The target is a peptidase inhibitor family I36 protein from Mesorhizobium, possibly a single domain of it, and the binder is a nanobody; residues in both are numbered sequentially along the chains shown.

Target sequence: DAGCVMFEHSNFRGRALELGADDSVSFRGGQFWNDRVSSVIVSRGCTLVAYSDTRMRGRSIELNRRVRDFSNTGWNDRTSSAECYCGERY

Starting nanobody: QVQLVESGGGLVQSGDSLRLSCTASGRISPIYIMGWYRQAPGKRRELVADISDRGRTIYADSVKGRFTISRDNTKDTVYLQMNSLKPEDTAVYYCNALPDDSVFNYWGKGTQVTVSS

Computed backbone of the complex, before any changes:
Amino acid sequence: DAGCVMFEHSNFRGRALELGADDSVSFRGGQFWNDRVSSVIVSRGCTLVAYSDTRMRGRSIELNRRVRDFSNTGWNDRTSSAECYCGERY
Amino acid sequence: QVQLVESGGGLVQSGDSLRLSCTASGRISPIYIMGWYRQAPGKRRELVADISDRGRTIYADSVKGRFTISRDNTKDTVYLQMNSLKPEDTAVYYCNALPDDSVFNYWGKGTQVTVSS
């Protein structure tokens, strides 16, 4: 299915967290995924929005293609929540 | 599997009040945060307010002092009292729940709130 996948380590390694279209996730302190997302794969036609604060708050970055390593982008914040949008809407 | 059903939306005049409610049903599990987001046409969905299982609240700046979120844990129900409504509050309001044992948010289908001048 089309969607977004977030990975624990760079280069799509480690544990994976899969988001289908219209899924959103929120991490709180102490949860495994909080501040652990290092790479992402985004299916064609989808956009992943990553947020610096939980509950879809704070600064964000929109990604419409895969990113091997967040350290090589302008995204200097830790990811604490995210949404996956697929299709032509918005 | 949590189902969220919103109620209480409608058409009101500027200055009026509305009370939204949302009840979670399905599997019985602790729900860490319940809350409300809203989306106006052409805009991103934004947090309006949320409330944790211990009663800690967060409000968007645009609604502070006018909206009050509360929660009845015995009914798994969250409420949003919206006072002094403005046309800018016009949006579809979505109930949101984050179970204690999940990172995934659950969403209601939304209820329309329209505030005429």

The structures and binding effects described here are all computed estimates, and only experiments could confirm them.

The first round combined G35T in CDR1 with F104L and N105L in CDR3. The predicted effect was strongly negative, so the starting design remained the running best. There, Gly35 only grazed the target's Arg55, while Phe104 lay against the target's Leu17, Asp23 and Val25. Asn105 paired backbone to backbone with the target's Ser24, and its side chain hydrogen-bonded to Ser24, Ser26 and Arg55. With the three changes, the model could no longer place the nanobody with confidence. Leucine's side chain cannot hydrogen-bond, which probably contributed at position 105, but the changes were not separated.

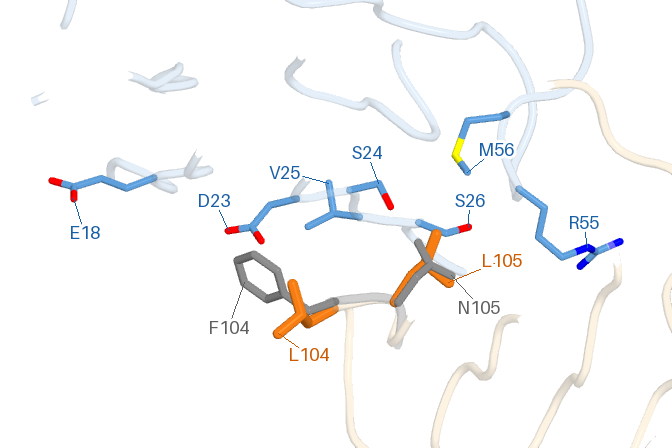
N105L and F104L near the target's Ser24, Val25, Ser26 and Arg55, with the old side chains in gray, the new ones in orange and the target's residues in blue. Dashes in these pictures mark polar contacts in a single prediction; the discussion ignores those that don't recur across predictions.

The second round paired G35R with F104S, again in CDR1 and CDR3. It was expected to hurt badly, and neither change was kept. Confidence in the binding pose was lost once more, so no new contacts can be read. Serine is small and polar, and probably a poor substitute for the phenylalanine ring that had covered the target's Leu17 and Val25. Arginine at position 35 is also far larger than glycine, and the round cannot say which change did more harm.

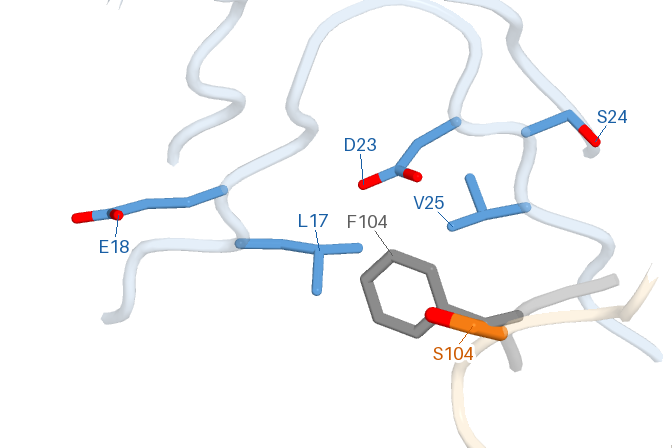
F104S laid onto the earlier design's pose, near the target's Leu17, Asp23 and Val25.

Next came P99Y and F104Y, both in CDR3. The predicted effect was negative, and the running best stood. Position 99 had no steady contact with the target before or after. Tyr104 still lay against the target's Leu17 and Val25 and gained a side-chain hydrogen bond to the backbone of Glu18, but it gave up Phe104's contact with Asp23. Nearby, Asn105 lost its side-chain hydrogen bond to the backbone of Ser24. The added hydroxyl probably suits this largely hydrophobic contact less well than a plain ring, though P99Y may also have played a part.

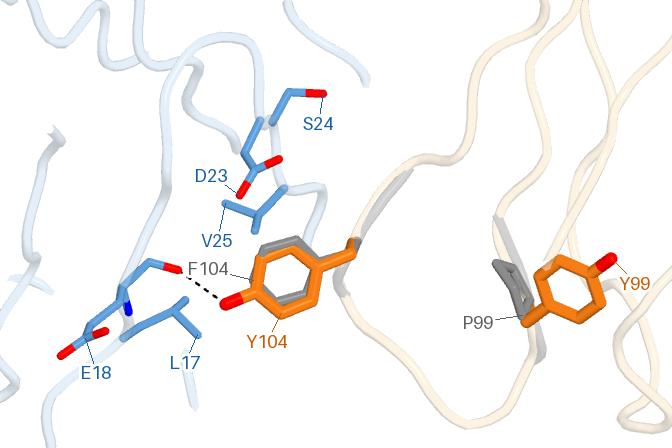
F104Y and P99Y, with the target's Leu17, Glu18, Asp23 and Val25 drawn.

Round four joined Y32P in CDR1 to V103T in CDR3. It was expected to hurt, and was not carried forward. Thr103 kept all of Val103's listed contacts: the target's Val25 and Phe27, and the backbone pairing with Ser26. Pro32, however, lost Tyr32's contact with the target's Arg28, and Asp100's salt bridge to that arginine disappeared. Leu98 moved against Arg28, and the backbones of Pro99 and Ser102 hydrogen-bonded to it, without rescuing the prediction. Proline has no aromatic ring to lay against Arg28, a likely part of the cost.

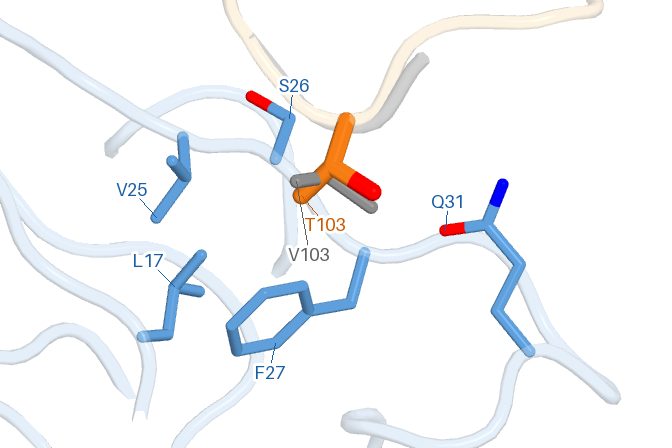
V103T beside the target's Val25, Ser26 and Phe27.

Round five made three changes: I33D in CDR1, with N96Y and V103D in CDR3. The predicted effect was strongly negative, and the starting design was retained. Ile33 had packed against the target's Arg55, Asn96 had hydrogen-bonded to the same arginine, and Val103 had sat against Val25 and Phe27. None of this survived in a trustworthy pose. Asp103 would put a negative charge against hydrophobic target side chains, a probable contributor, although the other two changes cannot be excluded.

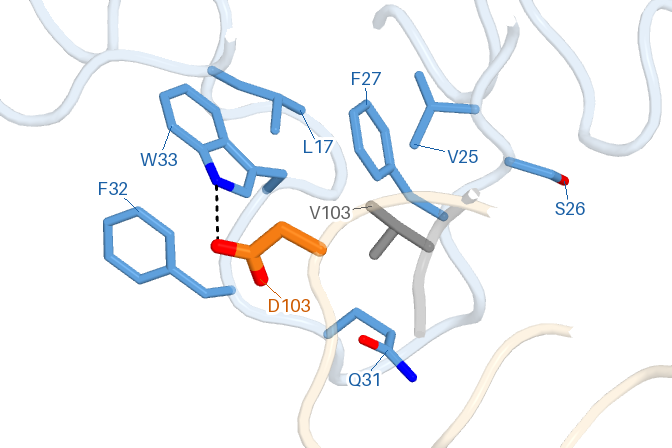
V103D near the target's Leu17, Val25 and Phe27.

The following round paired D50E in CDR2 with N105H in CDR3. The predicted effect was positive, and both changes were carried into a new running best. Glu50 kept Asp50's salt bridge to the target's Arg55 and also packed against it. His105 preserved the backbone pairing with Ser24, kept a side-chain hydrogen bond to Ser26, and lay against Ser24, Val25, Ser26 and Met56. Elsewhere, Arg44 reached the target's Tyr85 and Arg45 bonded to the backbone of Asp22, while Tyr37, Arg44 and Leu47 each lost a contact. Histidine's ring can both pack and hydrogen-bond, which may explain part of the gain.

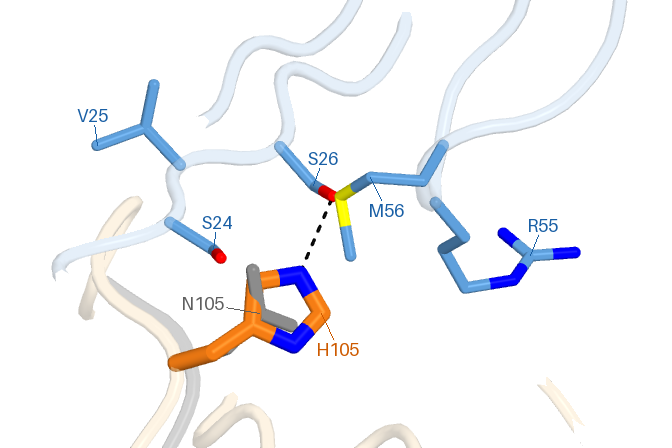
N105H beside the target's Ser24, Val25, Ser26 and Met56.

From this design, the next round tried E50W in CDR2 and S102R in CDR3. It was expected to hurt greatly, so Glu50 and Ser102 stayed. Glu50 had been held to the target's Arg55 by charge and packing; Ser102 had only brushed Gln31. The model then lost its confident placement. Tryptophan is much bulkier than glutamate and may have crowded the space around Arg55, but S102R was not tested apart from it.

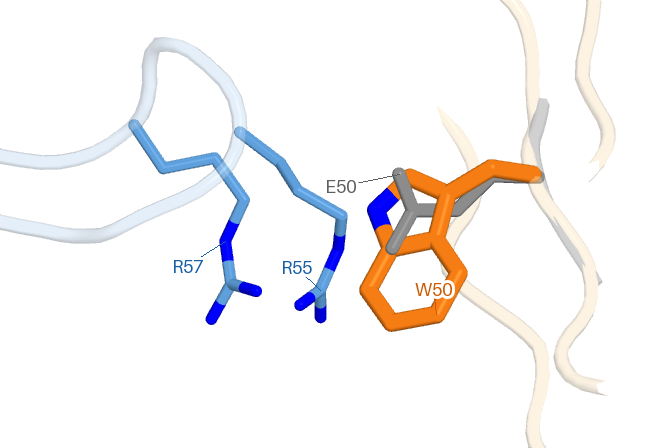
E50W laid onto the earlier design's pose, near the target's Arg55 and Arg57.

Another round took Y32H in CDR1 with S102T in CDR3. The predicted effect was neutral, and the running best was left as it was. His32 still packed against the target's Arg28, as Tyr32 had, while Thr102 lost Ser102's faint touch on Gln31. Arg44 regained a hydrogen bond to the target's Tyr51. Both tyrosine and histidine offer an aromatic ring to Arg28, which probably accounts for the tolerance at position 32.

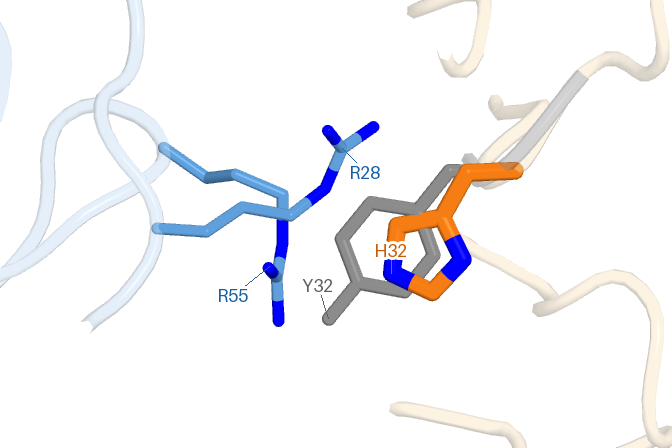
Y32H next to the target's Arg28 and Arg55.

Three neighboring CDR3 positions then changed together: D100G, S102A and V103I. The predicted effect was strongly negative, and none was adopted. In the running best, Asp100 formed a salt bridge with the target's Arg28, and Val103 packed against Leu17, Val25 and Phe27 while pairing with the backbone of Ser26. No confident arrangement replaced these contacts. Glycine allows the backbone more freedom, which may have loosened the loop, but the three changes cannot be ranked.

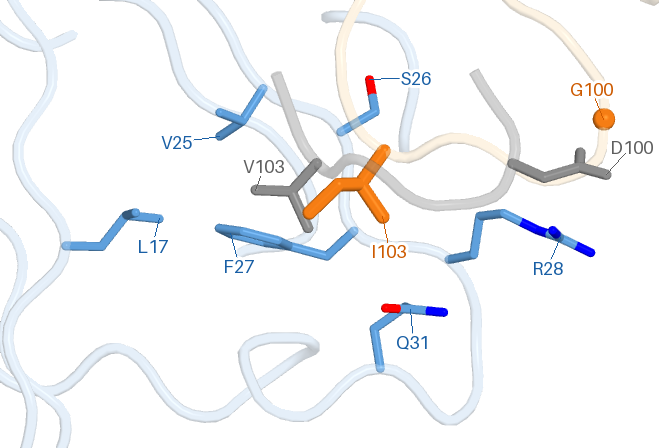
V103I and D100G near the target's Val25, Ser26, Phe27 and Arg28.

The next round combined E50D and S52D in CDR2 with H105I in CDR3. It was expected to hurt severely, and the running best was unchanged. Ser52 had no steady target contact to lose, but Glu50 had been bound to the target's Arg55, and His105 to Ser24 and Ser26. The model no longer gave a reliable pose. Isoleucine cannot replace histidine's side-chain hydrogen bond to Ser26, a plausible reason for some of the damage; the round does not isolate it.

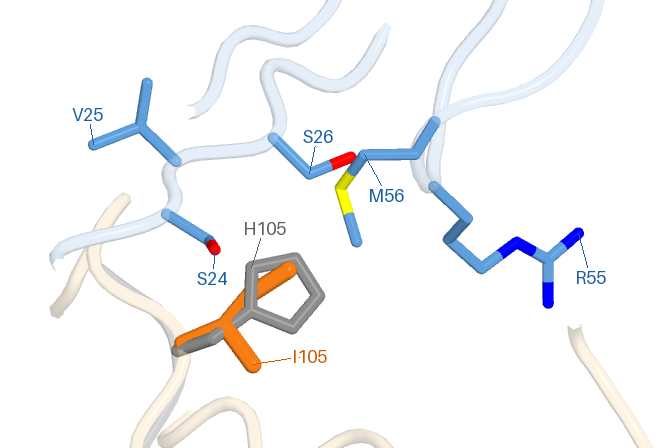
H105I beside the target's Ser24, Ser26 and Met56.

E50G and I58V in CDR2 were then tried with S102G in CDR3. The predicted effect was again strongly negative, and all three were dropped. Glu50 had supplied a salt bridge and packing to the target's Arg55; Ile58 had grazed Arg55 and Arg57, and Ser102 had grazed Gln31. With the changes, the nanobody's placement became uncertain. Glycine has no side chain with which to reach Arg55, the likeliest weakness here, though not a proven one.

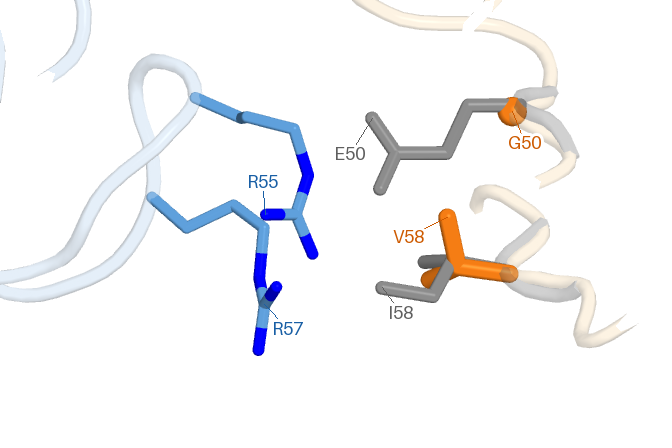
I58V and E50G laid onto the earlier design's pose, with the target's Arg55 and Arg57 drawn.

A round on the first two binding loops followed: Y32V and I33L in CDR1, and I58T in CDR2. It was expected to hurt, and the running best held. Leu33 still packed against the target's Arg55, and Thr58 settled against Arg57. Val32, however, no longer met Arg28, and Asp100's salt bridge with that residue was lost as well. Valine is smaller than tyrosine and lacks its ring, which probably weakened this corner of the interface.

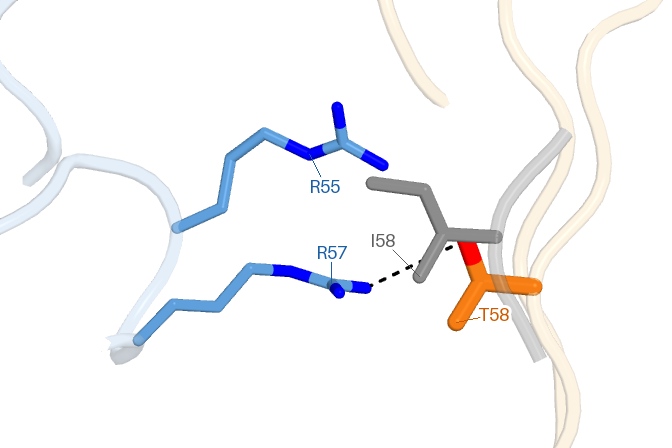
I58T near the target's Arg55 and Arg57.

Y32I in CDR1 was next tested with F104L in CDR3. The predicted effect was negative, and neither change was kept. Ile32 did hold its place against the target's Arg28. Leu104, by contrast, retained only Asp23 of Phe104's three contacts, losing Leu17 and Val25. Leucine is smaller than phenylalanine and probably covered less of the target's hydrophobic surface, although Y32I may have contributed too.

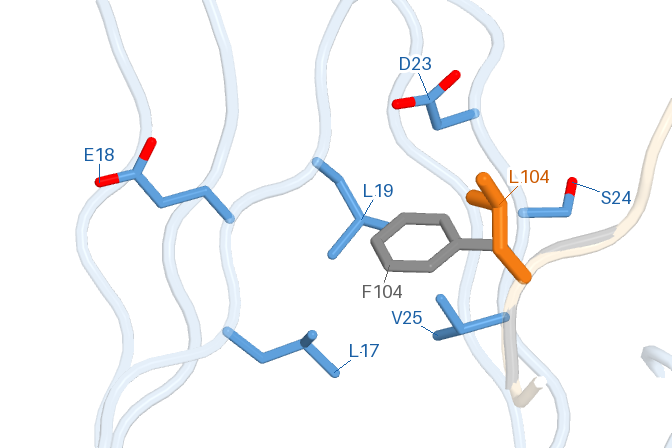
F104L beside the target's Leu17, Asp23 and Val25.

Two CDR2 changes, S52D and T57A, made up the following round. The predicted effect was positive, and both entered the running best. Neither position steadily touched the target before or after, and Glu50 even lost its packing against Arg55. The contacts therefore do not explain the gain. Asp52 does add negative charge to a loop facing the target's arginines, which might help at a distance, but T57A came with it.

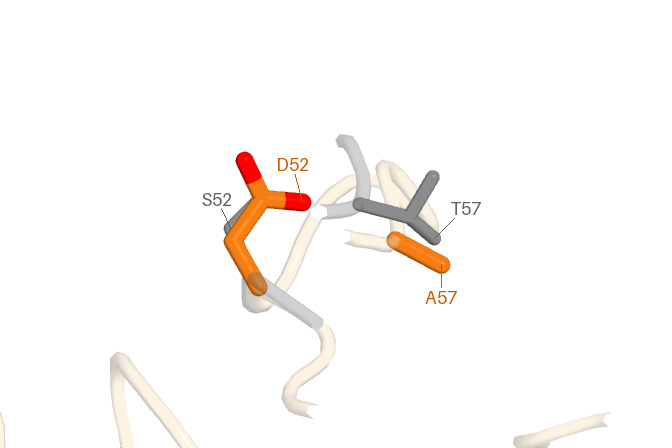
S52D and T57A in CDR2, with no target residue close enough to be drawn.

Y32F and I33S in CDR1 were then combined with F104I in CDR3. It was expected to hurt, so the running best remained. Phe32 packed against both Arg28 and Arg55 of the target, and Glu50 packed against Arg55 again. Yet Ser33 merely grazed Arg55, and Ile104 scarcely met Ser24 and Val25. The smaller side chains at positions 33 and 104 probably gave up more than the phenylalanine at 32 gained.

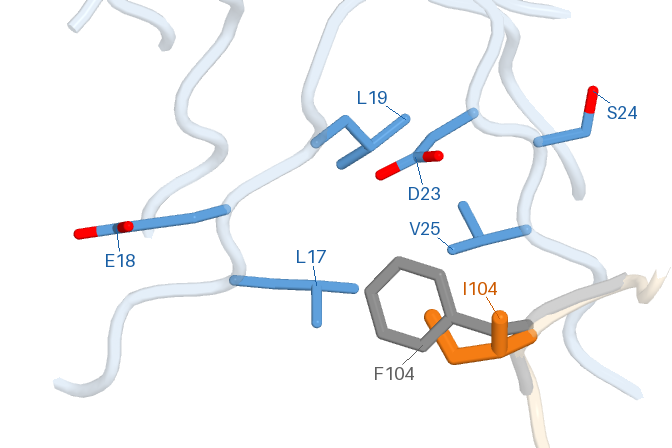
F104I near the target's Leu17, Asp23, Ser24 and Val25.

The next round joined Y32I in CDR1 to V103I in CDR3. The predicted effect was strongly negative, and neither change was kept. Ile103 reproduced Val103's contacts with the target's Leu17, Val25 and Phe27, along with the backbone pairing to Ser26. Ile32 lost Arg28 this time, and Asp100's salt bridge to it vanished. Those losses may have contributed, but the listed contacts do not fully explain so large a drop.

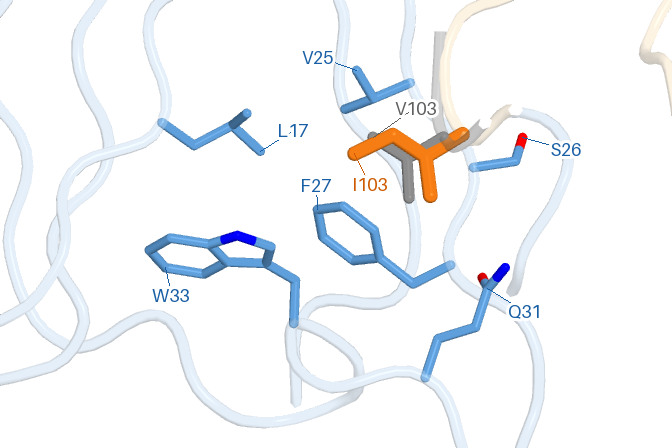
V103I beside the target's Leu17, Val25, Ser26 and Phe27.

Y32S in CDR1 and L98R in CDR3 came next. The changes were expected to hurt greatly, and the running best stayed in place. Tyr32 had packed against the target's Arg28, whereas Leu98 had only skimmed Ser26. The model could not settle on a dependable pose for the pair. Serine is too small to replace tyrosine's broad contact, a probable factor, but the effect of Arg98 remains unseparated.

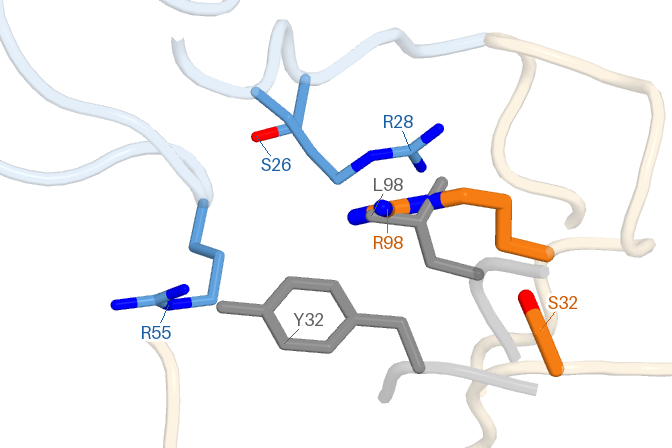
L98R and Y32S near the target's Ser26 and Arg28.

Another round brought together I28L in CDR1, E50S in CDR2 and D100K in CDR3. The predicted effect was positive, and all three changes were carried forward. Position 28 had no steady target contact either way. Ser50 exchanged Glu50's salt bridges with the target's Arg55 and Arg57 for a hydrogen bond to Arg55. Lys100 lost Asp100's salt bridge to Arg28, but its backbone hydrogen-bonded to that residue. Tyr37 bonded to the backbone of Arg55 and packed on Met56, and Leu47 packed on Arg57. Those framework contacts may have offset the lost charge pairs, but no single change can be credited.

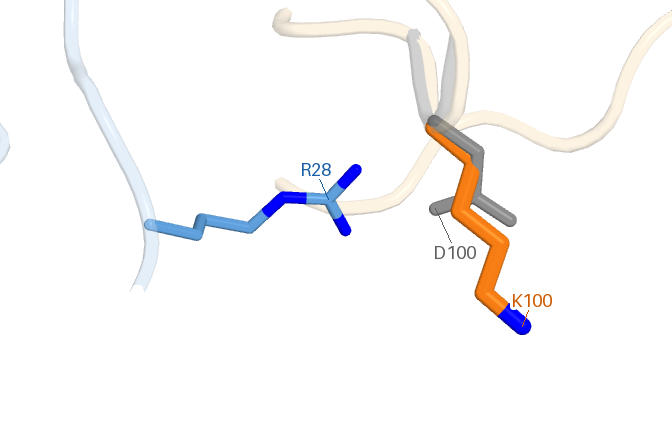
D100K beside the target's Arg28.

This was the best design overall, predicted to be far better than the start, and it carries I28L, D50S, S52D, T57A, D100K and N105H.

Final nanobody: QVQLVESGGGLVQSGDSLRLSCTASGRLSPIYIMGWYRQAPGKRRELVASIDDRGRAIYADSVKGRFTISRDNTKDTVYLQMNSLKPEDTAVYYCNALPKDSVFHYWGKGTQVTVSS

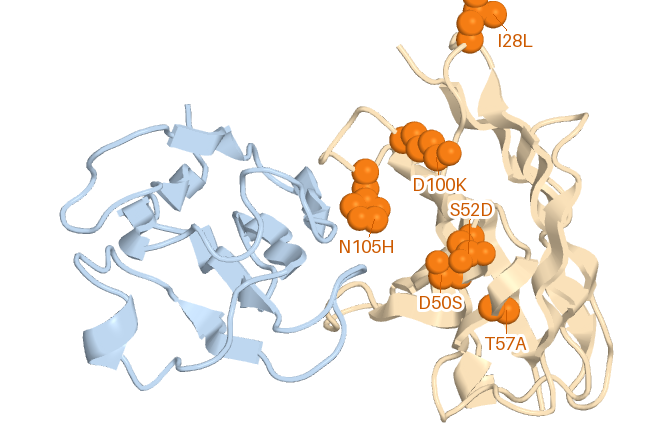
The whole final complex, with the target in pale blue, the binder in pale orange and the side chains that differ from the start as orange spheres.

For this target, the predictions favor a CDR3 that pairs with the strand running from Asp23 to Phe27. Phe104 should stay: leucine, isoleucine, serine and tyrosine all appeared in losing rounds, though never alone. Val103 also looks best kept, since threonine, aspartate and isoleucine fared poorly in company. At position 105, the predictions favor histidine, which packs and hydrogen-bonds, over leucine or isoleucine.

Around the target's Arg28 and Arg55, an aromatic residue at position 32 is favored, with tyrosine or histidine the safest choices seen, and Ile33 merits keeping. Position 50 calls for a side chain that can engage Arg55 without bulk: glutamate and serine both appeared in improved designs, while tryptophan and glycine did not. Gly35 is best left alone, as both larger replacements accompanied a lost pose. A salt bridge from position 100 is not essential, since lysine was accepted there, but glycine came with a large loss.

The framework supplies much of the rest through Tyr37, Arg44, Arg45, Leu47 and Trp107. None was changed, so their contacts argue for keeping them without proving their worth. Asp52 and Ala57 are favored as a pair, for reasons the contacts do not show.